# Sequence Variation in a Minibinder against a Bradyrhizobium Tail Assembly Chaperone

The target was a tail assembly chaperone from Bradyrhizobium.

Target sequence: MTETPKKKLKLSSMKVDLDKEREGSWEPALDIDPDISWFVRSTNYGPFKTARDAVQIRLSRKHGNNVPDDVLAEEYGKLAVQHLLLGWEGLAEDDEITDIPYSPEKARDILTDPAYRLIRGSIYMAASRVGIGEAEFVGAGAKN

Starting binder sequence: SEEEELVKAVFIVAVRFFFAYARAKGDPEKQEQVKENMRKFMREYGLDPAEPAGRLVVDFIEALGDSEAMMRVAVRQ

A model of the two together, with the target as the first chain:
Amino acid sequence: MTETPKKKLKLSSMKVDLDKEREGSWEPALDIDPDISWFVRSTNYGPFKTARDAVQIRLSRKHGNNVPDDVLAEEYGKLAVQHLLLGWEGLAEDDEITDIPYSPEKARDILTDPAYRLIRGSIYMAASRVGIGEAEFVGAGAKN
Amino acid sequence: SEEEELVKAVFIVAVRFFFAYARAKGDPEKQEQVKENMRKFMREYGLDPAEPAGRLVVDFIEALGDSEAMMRVAVRQ
Repeated sequence: MTETPKKKLKLSSMKVDLDKEREGSWEPALDIDPDISWFVRSTNYGPFKTARDAVQIRLSRKHGNNVPDDVLAEEYGKLAVQHLLLGWEGLAEDDEITDIPYSPEKARDILTDPAYRLIRGSIYMAASRVGIGEAEFVGAGAKN
Repeated sequence: SEEEELVKAVFIVAVRFFFAYARAKGDPEKQEQVKENMRKFMREYGLDPAEPAGRLVVDFIEALGDSEAMMRVAVRQ
């Protein structure tokens, strides 16, 4: 068996910006349209984690492994509005010109609707990367 | 614990691969290269898919390009 020595992750590659995690960061919606931006806290934000854990326990007890899509949208949409999503820019009406302004009420309507799973997913992915820079790893991973 | 810290560190690396994947939108060959680079990362660091950190990378690769799958990966952290 030919075996290459395992690499180790360097300490600096594991650093995150804790202030951005708590206060939020503008993150482009890279998975749908980079001209849209979400202003989001991190999924590591303490109050979100506490609420998420409670939701996950409740849903597991009620639905096991088969949580319906409308329940997922309702619960994870509410969590995002309550703890993660603070604003947006670049979201437009059907005319592709008129901005849809952020409001908590509009955010709740969109994020709890199963039909908007792409937007909900984009917001959660943005929140999961808050505080993580795009800086390339040297010696810690592949070249990007 | 030590396993939990490894999973957190690997998640940070996976997110950086996601940046590369997103930047390659419209270029399927580059997007597949990003996935292959993630697999190379697993091999170089000895991340076994049967263990939590290796499983995370596999789940992340499979979720690229699928918003709901990405949400499920993101909320697990």

All binding outcomes rest on assessments of predicted structures, not on measurements.

## 1. Binder positions 18, 60 and 76

The first design combined Phe18 to Asn, Phe60 to Leu and Arg76 to Glu, and ranked level with the starting binder, which remained the template (the best design so far). In helix 1, Phe18 had rested against target Leu30, Asp31, Met125 and Arg129, whereas Asn only grazed Met125. The other two positions made little contact before or after.

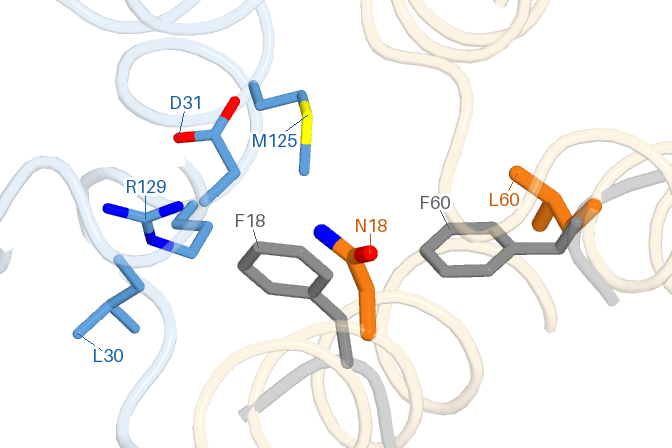
Phe18 to Asn and Phe60 to Leu, with old side chains gray, new ones orange, and target Leu30, Asp31, Met125 and Arg129 blue. Dashes in these pictures mark polar contacts in a single prediction; some don't hold up in repeat predictions, and the text doesn't count them.

## 2. Binder position 75

Val75 to Tyr, in helix 4, was predicted to weaken binding and was discarded. Valine had lain against target Tyr76 and Tyr124, its backbone hydrogen-bonded to target Arg52. The new tyrosine could not be placed reliably, so crowding by its larger ring is only a possible explanation.

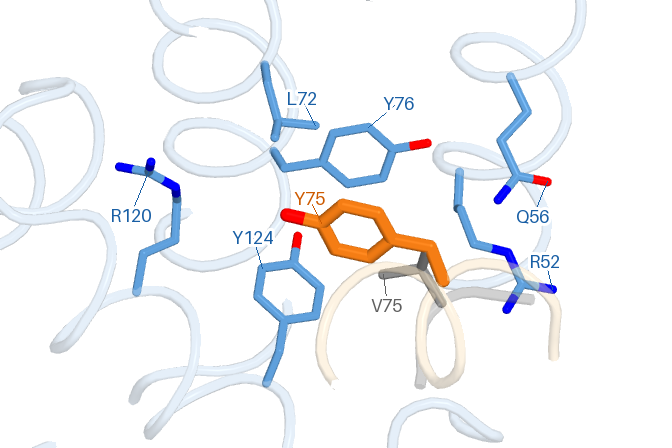
Val75 to Tyr, shown with target Arg52, Tyr76 and Tyr124.

## 3. Binder position 74

With Ala74 to Ile, the modelled interface improved greatly, and this design became the template. From helix 4, alanine had scarcely reached target Tyr124 and Ser128, whereas isoleucine settled against target Thr43, Met125 and Ser128. The larger hydrophobic side chain probably filled space that a methyl group left empty.

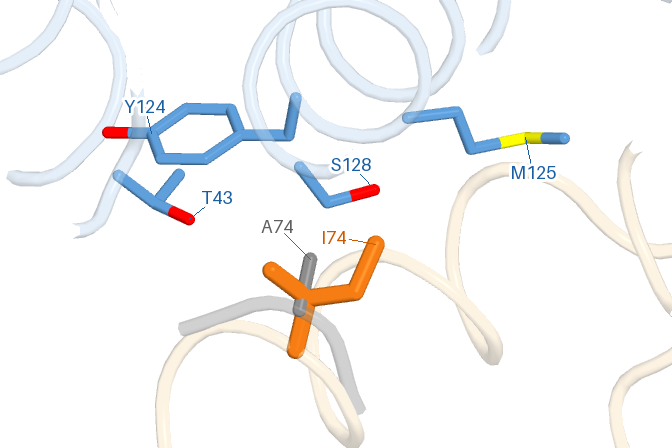
Ala74 to Ile among target Thr43, Tyr124, Met125 and Ser128.

## 4. Binder position 18

Phe18 to Leu ranked higher and was carried forward. In the template, Phe18 had packed only against target Met125, and leucine did the same, so the contacts did not explain the gain. A smaller aliphatic side chain may have fitted more easily beside the methionine.

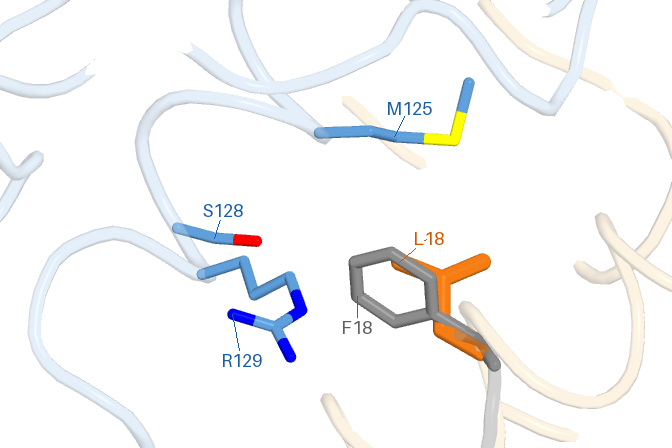
Phe18 to Leu, with target Met125, Ser128 and Arg129.

## 5. Binder positions 16, 19 and 58

Together, Arg16 to Phe, Phe19 to Thr and Val58 to Ala left predicted binding essentially unchanged, and the template stood. Phe16 lacked the arginine's hydrogen bond to the backbone of target Ser13 but lay against target Ile132, Gly133 and Phe137, perhaps in compensation. Thr19 preserved the contact with target Arg129, and position 58 had no stable target partner.

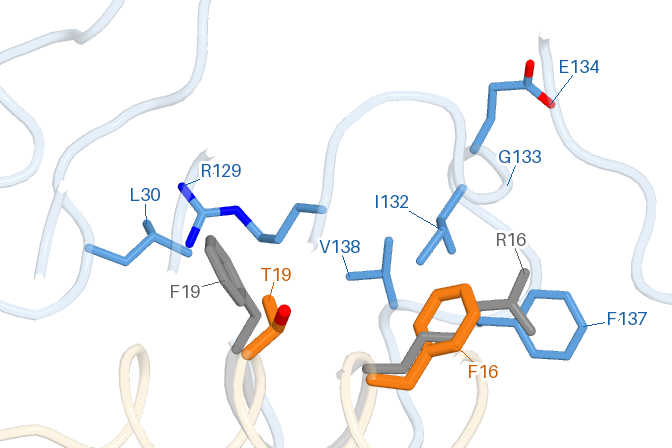
Arg16 to Phe and Phe19 to Thr, with target Arg129, Ile132, Gly133 and Phe137.

## 6. Binder position 20

The calculation was indifferent to Ala20 to Gly, which was not adopted. This helix 1 alanine had only brushed target Val138, and glycine made no lasting contact, suggesting that the methyl group contributed little.

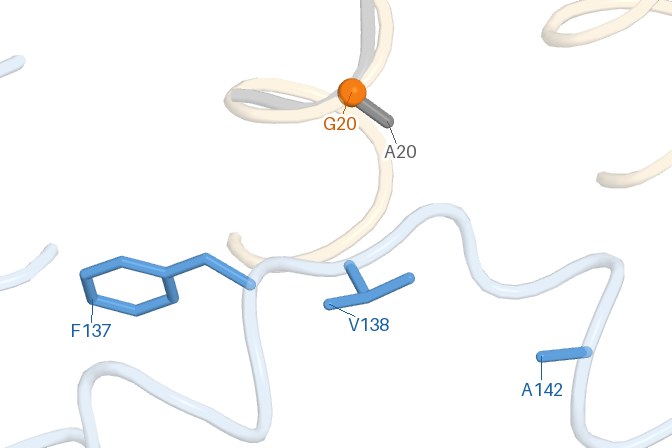
Ala20 to Gly, shown with target Phe137, Val138 and Ala142.

## 7. Binder position 74

Ile74 to Asn was strongly disfavored by the calculation, so isoleucine was retained. Where isoleucine had fitted against target Thr43, Met125 and Ser128, asparagine had no well-defined placement. Since the two are similar in size, the site appeared to need nonpolar character as well as bulk.

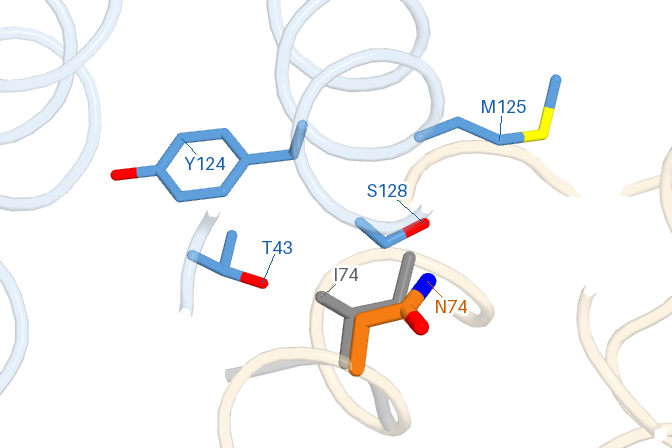
Ile74 to Asn, with target Thr43, Tyr124, Met125 and Ser128.

## 8. Binder positions 16, 17 and 72

A design carrying Arg16 to Thr, Phe17 to Gln and Arg72 to Tyr ranked far lower and was set aside. Thr16 lost the hydrogen bond to target Ser13 and hardly reached target Ile132, while Gln17 gave up light contacts with target Phe137 and Val138. Tyr72 gained packing against target Leu72 and Tyr76. A looser helix 1 is a plausible cause, although no mutation was tested alone.

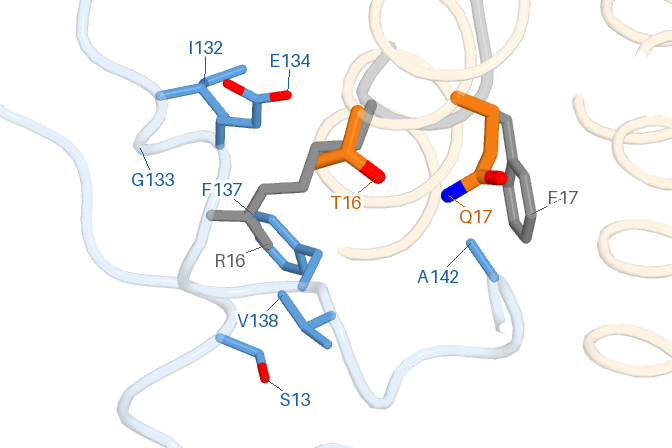
Arg16 to Thr and Phe17 to Gln, with target Ser13, Ile132, Phe137 and Val138.

## 9. Binder positions 19, 22 and 71

With Phe19 to Thr, Ala22 to Leu and Met71 to Glu, the design was predicted to bind more tightly and became the template. Leu22 extended the alanine's contact with target Leu30 to Asp31 and Met125, while Thr19 drew back from target Arg129. Glu71 kept the methionine's packing against target Tyr76, Arg120 and Tyr124 and added a salt bridge to Arg120, as binder Glu68 switched from that arginine to target Arg117. The gain could not be assigned to one mutation.

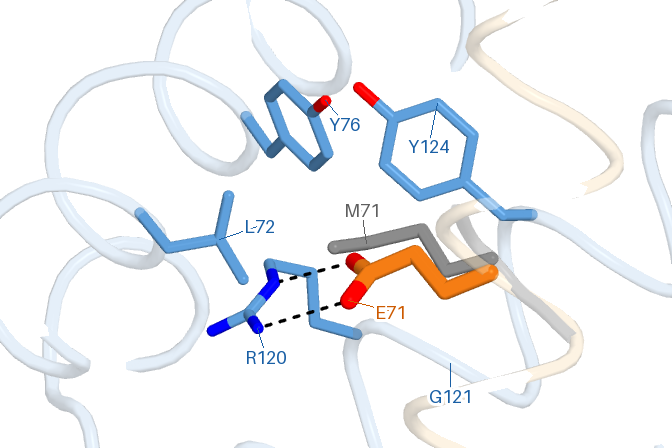
Met71 to Glu beside target Tyr76, Arg120 and Tyr124.

## 10. Binder positions 25, 41 and 44

After Lys25 to Glu, Phe41 to Tyr and Glu44 to Arg, the modelled interface deteriorated sharply, and the template was kept. Loop residue 25 lost its hydrogen bonds to the backbone of target Asp31 and Ile32. In helix 2, Tyr41 lost contact with target Leu9, and Arg44 lost both the salt bridge and the backbone hydrogen bond to target Lys7. Either charge reversal may have introduced repulsion, but the three effects were not separated.

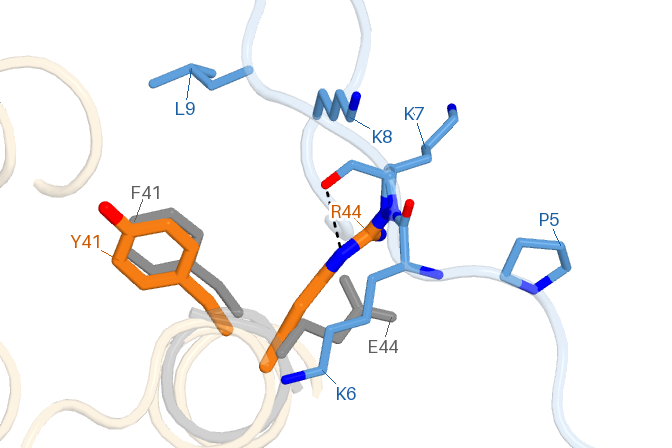
Glu44 to Arg and Phe41 to Tyr, with target Lys7, Lys8 and Leu9.

## 11. Binder position 23

Arg23 to Lys made no appreciable difference to the ranking and was not retained. Lysine still lay against target Leu30 but lacked the salt bridge to target Glu134, which therefore seemed dispensable.

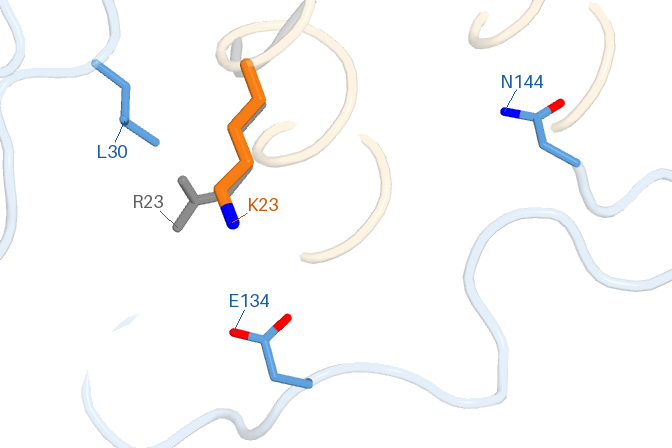
Arg23 to Lys, shown with target Leu30 and Glu134.

## 12. Binder position 71

Glu71 to Asn was predicted to weaken binding severely and was rejected. The shorter, neutral residue touched target Gly121 and hydrogen-bonded to its backbone, but gave up the salt bridge to target Arg120 and the packing against Tyr76, Arg120 and Tyr124. Binder Ile74 and Val75 also lost contacts, suggesting a wider disturbance of helix 4.

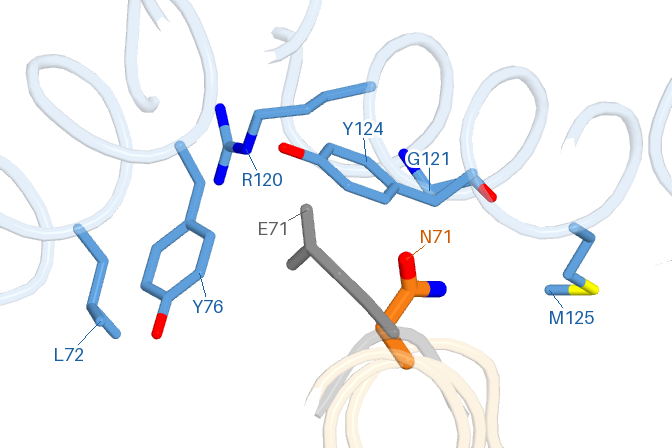
Glu71 to Asn, with target Tyr76, Arg120, Gly121 and Tyr124.

## 13. Binder position 71

Glu71 to Asp ranked lower, leaving glutamate in place. Aspartate kept the salt bridge to target Arg120 and the contact with target Tyr124 but, being one methylene shorter, no longer packed against target Tyr76 or Arg120. Charge alone appeared insufficient here.

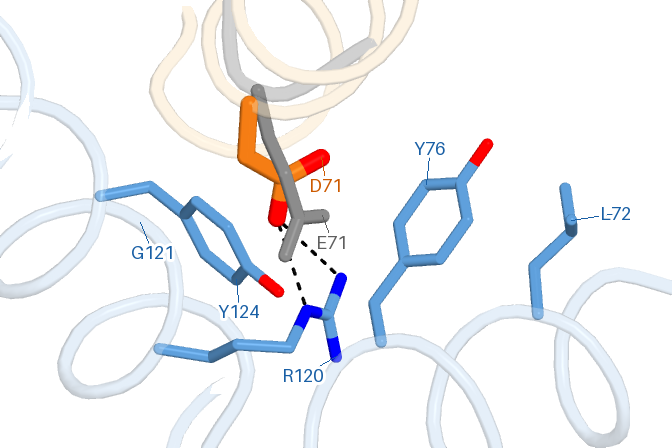
Glu71 to Asp, with target Tyr76, Arg120 and Tyr124.

## 14. Binder positions 16, 68 and 71

The combination of Arg16 to Lys, Glu68 to Asp and Glu71 to Met ranked alongside the template without replacing it. Lys16 still touched target Ile132 but lost the hydrogen bonds to the backbone of target Ser13 and Gly133, and Asp68 lost the salt bridge to target Arg117. Uncharged Met71 maintained the packing against target Tyr76, Arg120 and Tyr124. Reach may thus matter more than charge at position 71, though the accompanying mutations limit this inference.

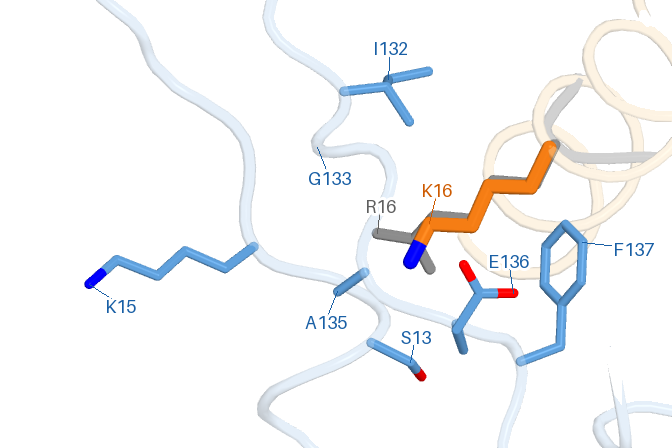
Arg16 to Lys, shown with target Ser13, Ile132, Gly133 and Phe137.

## 15. Binder position 13

Val13 to Arg was neither favored nor disfavored by the calculation, and valine stayed. Both residues only skimmed target Leu9, with arginine adding a faint contact with target Asn144, as would be expected at the interface rim.

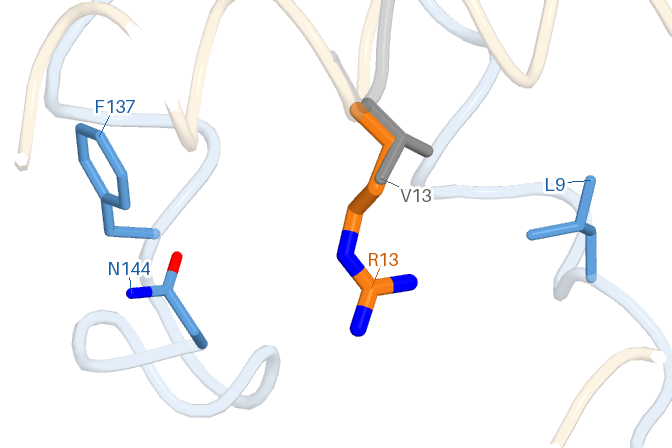
Val13 to Arg, with target Leu9, Phe137 and Asn144.

## 16. Binder positions 12, 25 and 44

Ile12 to Phe, Lys25 to His and Glu44 to Gln gave a design that was predicted to bind more weakly and was not kept. Phe12 retained contact with target Met14 and Ile132 and also reached Ser13 and Val16. However, His25 lost the hydrogen bonds to target Asp31 and Ile32, and Gln44 lost the salt bridge to target Lys7 while keeping the backbone bond. Either these polar losses or the bulkier ring could have been responsible.

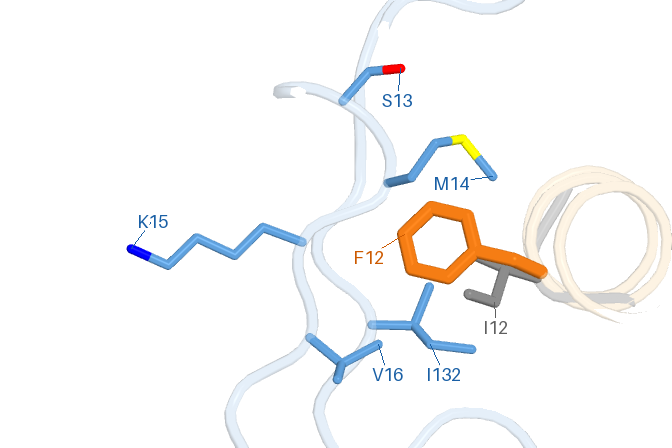
Ile12 to Phe among target Ser13, Met14, Val16 and Ile132.

## The preferred design and its interface

Design 9 was the best overall and ranked far higher than the starting binder. It carried Phe18 to Leu, Phe19 to Thr, Ala22 to Leu, Met71 to Glu and Ala74 to Ile, and its interface was modelled with confidence.

Final binder sequence: SEEEELVKAVFIVAVRFLTAYLRAKGDPEKQEQVKENMRKFMREYGLDPAEPAGRLVVDFIEALGDSEAMERVIVRQ

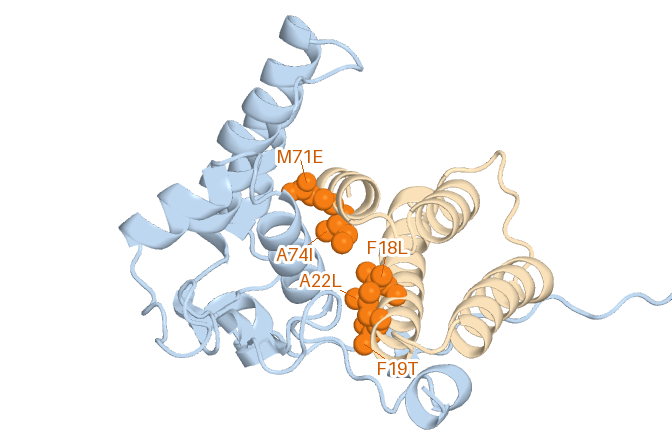
The final complex, with the target pale blue, the binder pale orange and side chains that differ from the start as orange spheres.

Above all, the predictions favored close packing along the target helix bearing Arg120, Tyr124, Met125 and Ser128. On the binder, this meant a substantial hydrophobic residue at 74 (Ile), Leu rather than Phe at 18, compact Val at 75, and a side chain at 71 long enough to reach target Tyr76 (Glu or Met). Leu22, Lys25 bonding to the target backbone, Phe41 against target Leu9 and acidic Glu44 opposite target Lys7 were supported only by combined mutations. Binder positions 13, 20 and 23 tolerated the substitutions tried. The calculation disfavored Ala or polar Asn at 74, bulky Tyr at 75, short side chains at 71, and combinations that removed or reversed the charges at 25 and 44 or stripped contacts from 16 and 17.